Design review of a minibinder against a Natronomonas DUF7126 family protein

The target is a DUF7126 family protein from Natronomonas sp., possibly a single domain of it: FERFCNVVGVTPDNVTEALEERGADVAHADGTANRPALEEAGIVDADLLVVTDAGLATAITVANDLNPDLRVVIYAHDSVPEAFKGQAGHIIDPELLGSETLAEELV

The starting design is a 64-residue minibinder: MKIIILSYENLDVEKVTDEDIIDNKEYHLEVLLRKIDEFSEEEIKQYLEQLAYQFKKILELKAQ

A model of the two together, with the target as the first chain:
């Protein structure tokens, strides 16, 4: 079943459901990724940040500034610049790993 | 476990003012400056290019 995820892109919406099914408390941050949006979503107390768009990569640096213990996973179709790869714990291609398998690894 | 998902799909363009965009840009630059000794010249360039791309994307979404 995981091979079909490599052929058909996995949407970020399925990530939320898979995580919640495993008991995670999931909140969504506004795509501006500004400080108020991250704080309102609860980044300061969060365990994990999942970024689903490579264009939001600078938010990783900002999120780590707000919460130095935060784990970061990039779960996006596009590549991210090298500067941000060292800041994320995992970089995962949705075409290679489906949202249910991702949730098994994270939760 | 508390998990935050960050996606452009959650962007609320009606709540984002021009001042919010400027303040966000300034904050991202402040964070870069605090960490600047940790970044190579190429990494600083990549950070700045990505930040410009992010703000261009937000402005495009607001214009829709």
């Amino acid at each position: 079943f995981e091979r079909f995820c490599n052929v058909v892109g996995v949407t970020p919406d399925n990530v939320t459901e898979a995580l919640e099914e495993r008991g995670a408390d999931v909140a969504h941050a506004d795509g501006t990724a500004n400080r108020p949006a991250l704080e309102e979503a609860g980044i300061v107390d969060a365990d994990l940040l999942v970024v689903t768009d490579a264009g939001l990569a600078t938010a990783i640096t900002v999120a780590n500034d707000l919460n130095p213990d935060l784990r970061v996973v990039i779960y996006a179709h596009d590549s991210v610049p090298e500067a941000f790869k060292g800041q994320a714990g995992h970089i995962i291609d949705p075409e290679l790993l489906g949202s249910e398998t991702l949730a098994e690894e994270l939760v | 476990m508390k998990i935050i998902i960050l996606s452009y799909e959650n962007l609320d363009v009606e709540k984002v003012t021009d001042e919010d965009i400027i303040d966000n840009k300034e904050y991202h630059l402040e964070v870069l400056l605090r960490k600047i000794d940790e970044f190579s010249e190429e990494e600083i360039k990549q950070y700045l290019e990505q930040l410009a791309y992010q703000f261009k994307k937000i402005l495009e979404l607001k214009a829709q």

The binder's opening strand pairs with two target strands, along D25 to A29 on one side and L48 to V50 on the other. The following loop passes target H28, G31 and T32. The binder's first helix lies against target T58, T61, V62 and D65, and its second reaches G55 and the patch from P81 to F84.

All structures and outcomes here are computed predictions, and none is an experimental measurement. Each step makes substitutions in the working design, the best binder so far.

Step 1 changes M to Y at position 1 and I to M at position 4, and predicted binding is weaker. Binder M1 originally touches target D47 and V107, while I4 sits among target A41, I43, A46 and L49. The variant cannot be placed reliably, so its contacts offer no explanation.

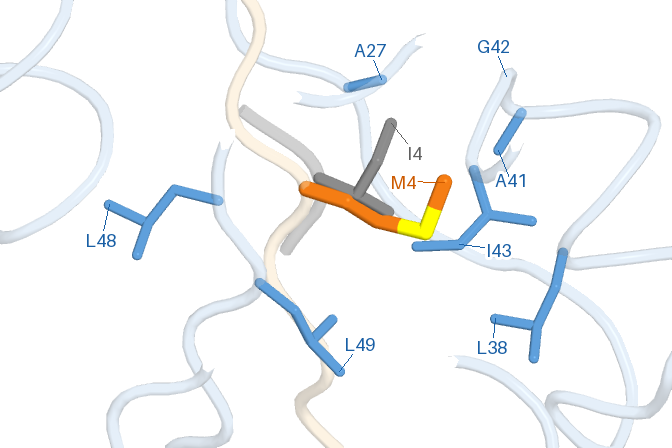
I to M at position 4 near target L38, I43 and L49, with the old side chain gray, the new one orange and target residues blue. Here and below, any dashes link polar atoms that lie close in one sampled model; a bond that most other predictions lack is treated as absent in the text.

Step 2, I to F at position 4 with Q to K at position 54, lowers predicted affinity. The ring reaches target A27 to A29 and L38, while binder I5 loses its backbone hydrogen bond to target A29, suggesting that bulk disturbs strand pairing. The lysine gives up a hydrogen bond to target T58, which may also matter.

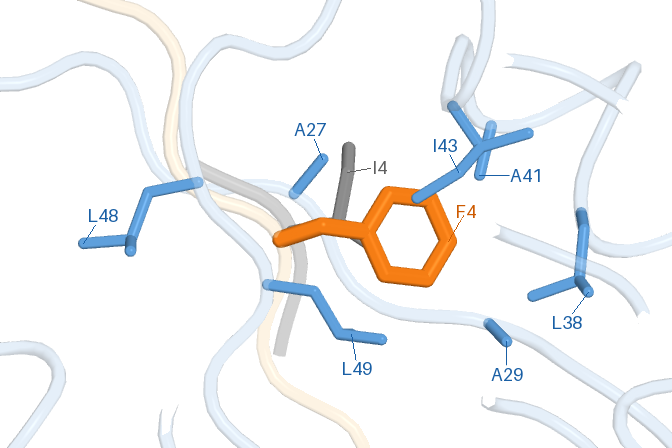
I to F at position 4, among target A27, A29, L38 and L49.

Step 3 changes N to D at position 10, V to Y at position 13 and N to D at position 24. Predicted binding is stronger, and all three are kept. Binder D10 preserves the hydrogen bond to target H28, the tyrosine adds contact with target T32, and D24 stays against target N34 but loses a hydrogen bond to the T32 backbone. Their contributions cannot be separated.

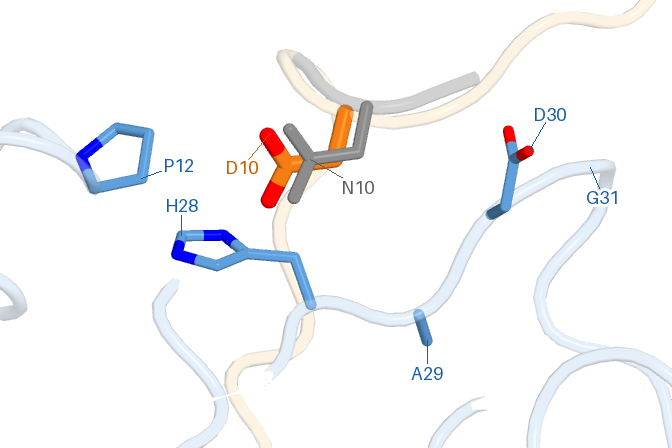
N to D at position 10, beside target P12 and H28.

In step 4, Q to F at position 50 weakens predicted binding. This second-helix glutamine hydrogen-bonds to the backbone of target G55. Phenylalanine touches more of the surface, adding target A57 and P81, but the site may prefer a smaller, polar side chain.

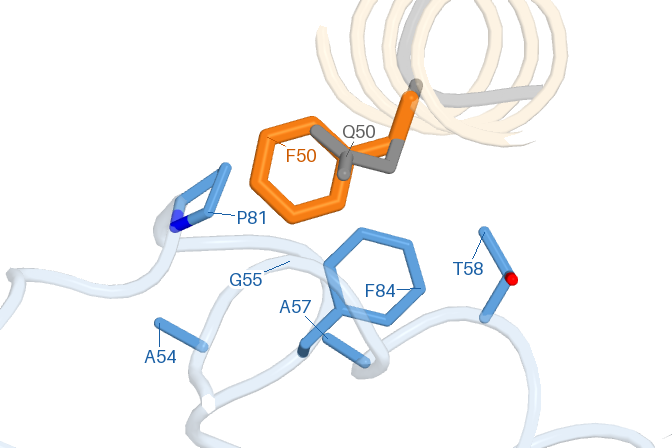
Q to F at position 50, with target G55, A57, P81 and F84.

Step 5 pairs Q to H at position 54 with K to R at position 57, and predicted affinity is higher. The histidine trades a hydrogen bond to target T58 for glancing contacts, and position 57 has no lasting contact before or after. Elsewhere, binder L11 gains target A33 and binder Y53 gains target G55, so the benefit may be indirect. Both substitutions join the working design.

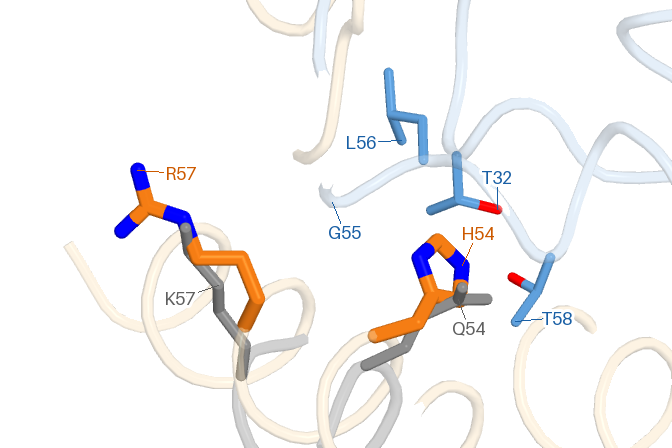
Q to H at position 54 and K to R at position 57, with target T32, G55, L56 and T58.

Step 6 applies Q to F at position 50 to this new background, giving lower predicted affinity. The ring adds target G55 and A57, but binder Y8 loses its hydrogen bond to G55 and binder Y53 loses its contact there. The phenylalanine may be crowding its neighbours.

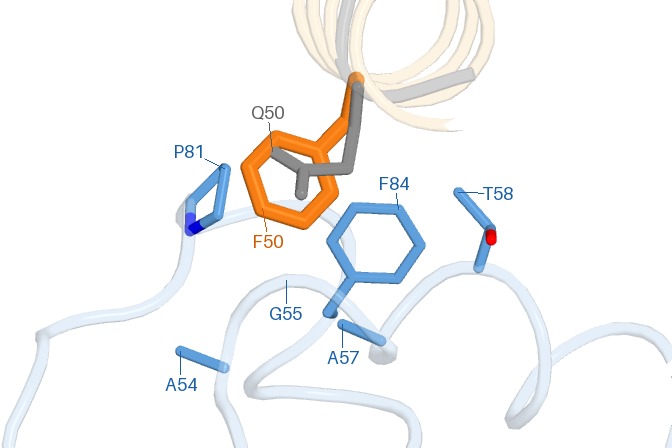
Q to F at position 50, near target G55, A57 and T58.

With Y to W at position 53 and H to V at position 54, step 7 has weaker predicted binding. Both new side chains only graze target G55. Binder Y8 loses its hydrogen bond to that residue and binder L11 loses target T32 and A33, suggesting that this helix face supports the loop.

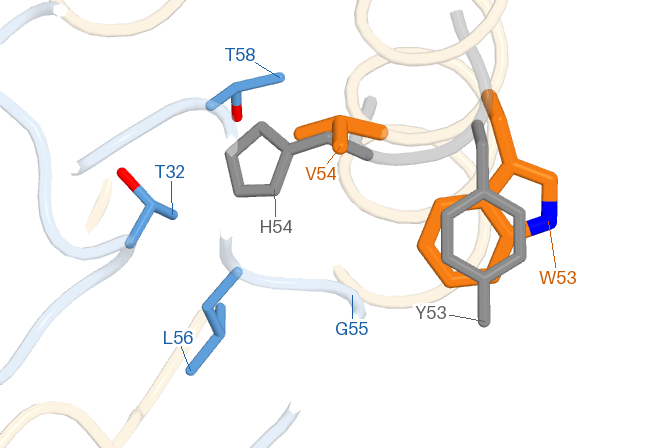
Y to W at position 53 and H to V at position 54, near target G55 and T58.

Step 8, E to G at position 43, leaves predicted affinity essentially unchanged and is not adopted. The glutamate rests against target A83, which glycine hardly reaches, so that contact appears dispensable.

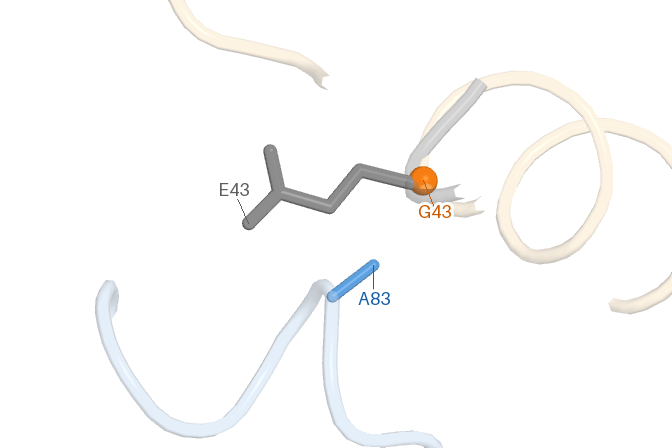
E to G at position 43, beside target A83.

Step 9 changes L to F at position 6 and E to L at position 43, and predicted binding is much weaker. The ring keeps the position's backbone bonds and reaches target L38 and L49, but binder I4, I5 and S7 lose contacts with target G42, V50 and D53, respectively. Crowding along the strand is plausible, although the new leucine, against target E82 and A83, may contribute.

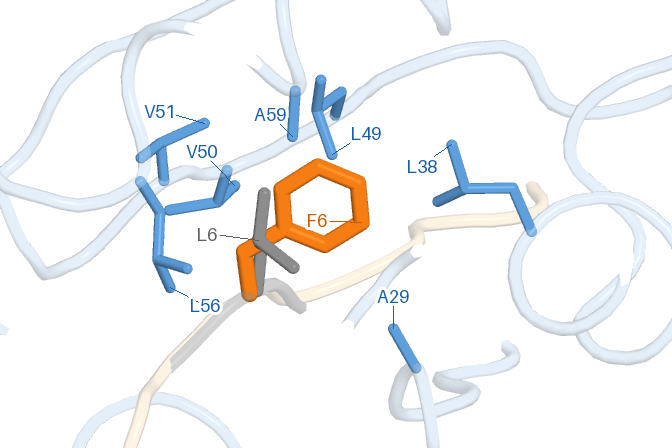
L to F at position 6, among target L38, L49, V51 and A59.

Step 10 combines I to N at position 3, L to A at position 11 and D to L at position 20. Predicted affinity is far lower, and no dependable bound arrangement emerges. Binder I3 normally nestles against target L19, A24 and L48, binder L11 covers target D30 to A33, and binder D20 only brushes target N34. Lost hydrophobic packing is a likely cause.

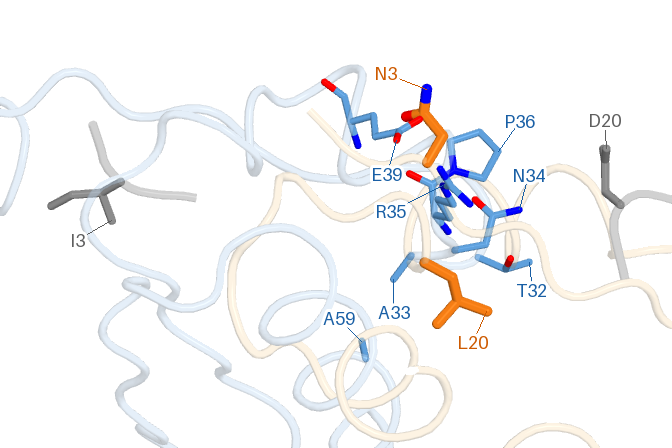
I to N at position 3 and D to L at position 20, overlaid on the earlier pose, with target T32, N34 and R35.

Step 11 changes L to R at position 11, Y to I at position 27 and Q to N at position 46, sharply weakening predicted binding. The arginine shifts away from target T32, A33 and L56. Isoleucine lacks the hydroxyl to bond with target D65, and the shorter asparagine misses the backbone of target E82 and A83. Any of these losses could matter.

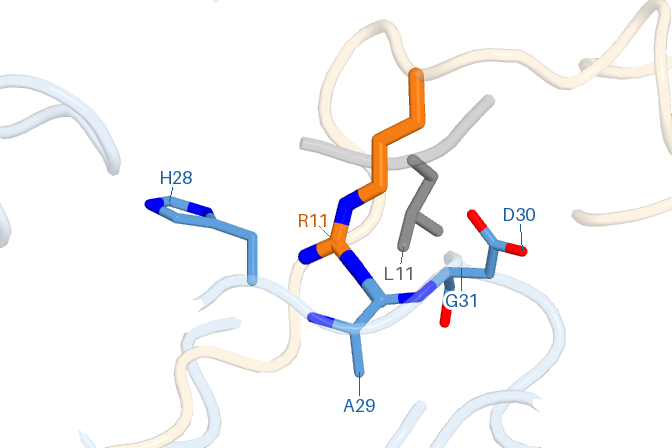
L to R at position 11 near target H28 to G31, with the old binder overlaid on the new pose.

In step 12, I to R at position 3 alone makes predicted affinity much lower. The variant's placement is uncertain, but a long, charged side chain probably suits the hydrophobic pocket of target L19, A24 and L48 poorly.

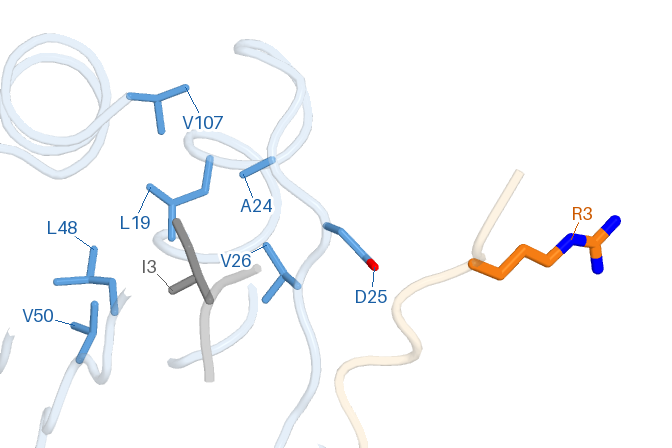
I to R at position 3, overlaid on the earlier pose, among target L19, A24 and L48.

Step 13 changes D to E at position 12, with about the same predicted binding. The backbone hydrogen bond to target G31 survives. Glutamate adds contact with target D30 but brings like charges together, effects that may cancel. The aspartate stays.

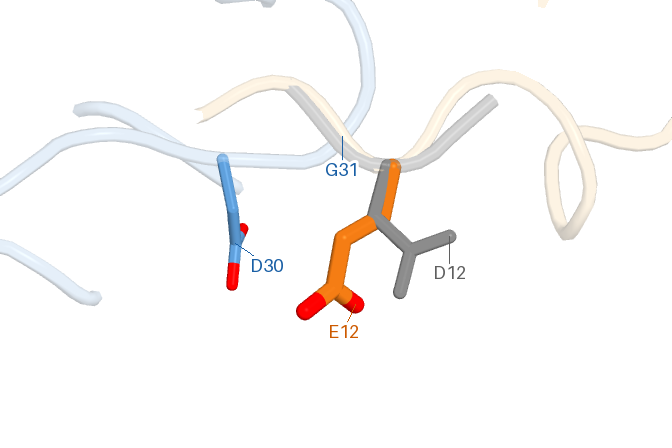
D to E at position 12, beside target D30 and G31.

Step 14 joins V to I at position 31 with E to G at position 43. Predicted affinity is higher, and both are carried forward. Valine touches only target D65, whereas the larger isoleucine also reaches T61 and V62. Since the glycine alone makes little difference in step 8, fuller helix packing probably explains the gain.

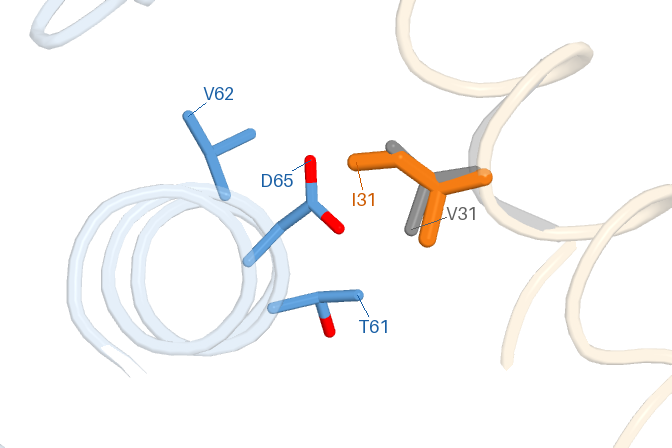
V to I at position 31, against target T61, V62 and D65.

Step 15, H to S at position 28 with I to H at position 31, gives far weaker predicted binding. Serine loses the packing against target T58 and V62. The new histidine hydrogen-bonds to the backbone of target T61, but puts a polar ring on a partly hydrophobic patch. Either substitution could be responsible.

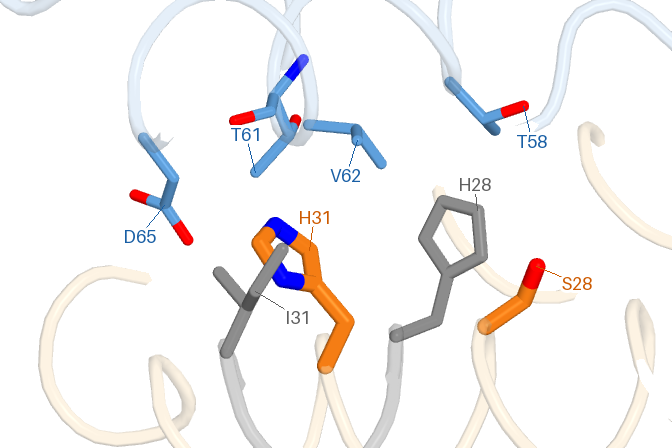
H to S at position 28 and I to H at position 31, with target T58, T61, V62 and D65.

In step 16, Y to P at position 13 strengthens predicted binding and enters the working design. Tyrosine lies against target T32, while proline only skims G31 and T32, so the contacts do not explain the gain. Proline may stiffen the loop in a useful shape.

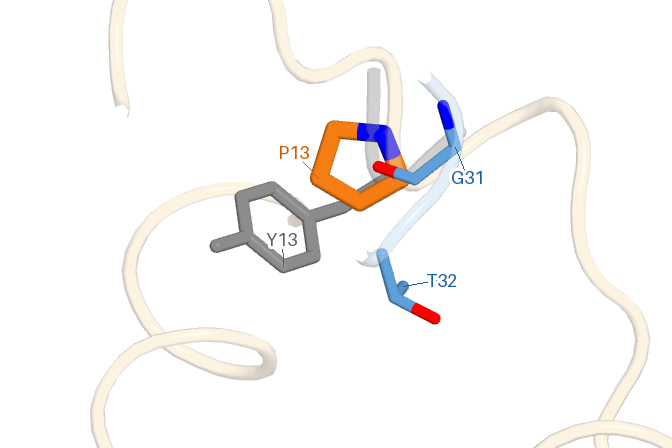
Y to P at position 13, near target G31 and T32.

Step 17 changes E to L at position 38 and Q to F at position 50, and predicted affinity is much lower. Neither side chain at 38 holds a target contact. The ring adds target G55, while binder Q46 loses its hold on target A83. This fits steps 4 and 6, though the leucine's share is unknown.

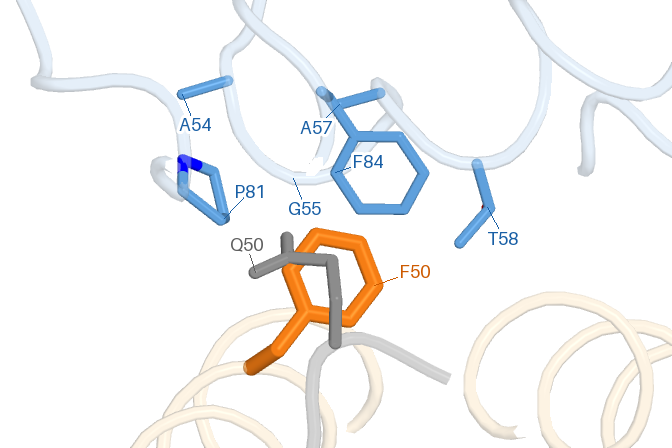
Q to F at position 50, beside target G55, T58, P81 and F84.

Step 18 changes D to N at position 10 and I to K at position 31. Predicted binding is far weaker. The asparagine loses the hydrogen bond to target H28 and the contact with P12. Lysine forms a salt bridge with target D65 but leaves V62, and the charge pair apparently cannot offset the combined losses.

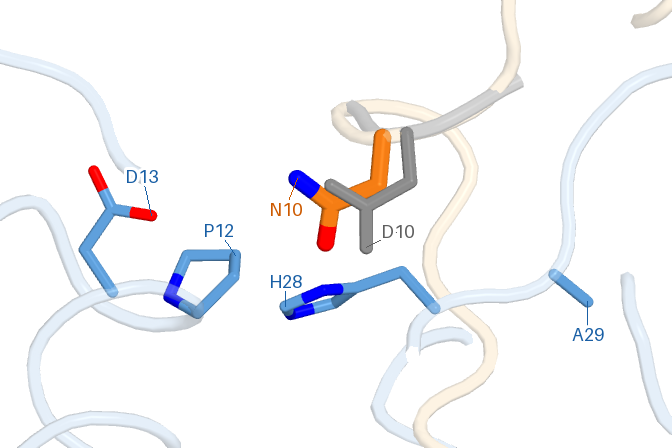
D to N at position 10, near target P12, D13 and H28.

The best design overall comes from step 16, with far stronger predicted binding than the start: MKIIILSYEDLDPEKVTDEDIIDDKEYHLEILLRKIDEFSEEGIKQYLEQLAYHFKRILELKAQ

It carries the new residues D10, P13, D24, I31, G43, H54 and R57.

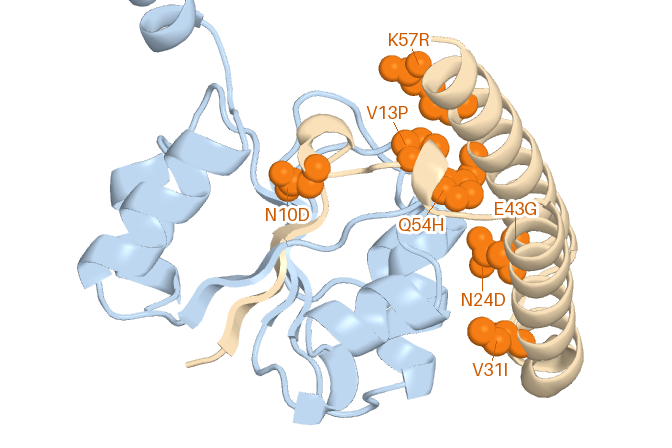
The final complex, with the target pale blue, the binder pale orange and side chains that differ from the start as orange spheres.

The predictions favor a binder strand paired with the target on both edges, with aliphatic side chains at positions 3 to 6. They disfavor arginine at 3, and variants with asparagine at 3 or phenylalanine at 4 or 6 also fare poorly, though only tested with other substitutions. In the binder's loop, the favored combination has D10 bonded to target H28, L11 across target D30 to A33, and proline at 13.

On the helices, the predictions favor isoleucine at 31 against target V62 and glutamine at 50 against target T58, P81 and F84. The best design also keeps binder Y27 and R34 bonded to target D65, binder H28 against target T58, binder Q46 bonded to the target backbone, and binder Y53 and H54 near target G55. Position 43 can do without a side chain. Phenylalanine at 50 is best avoided despite its added contacts, as, less certainly, are polar or charged residues at 31.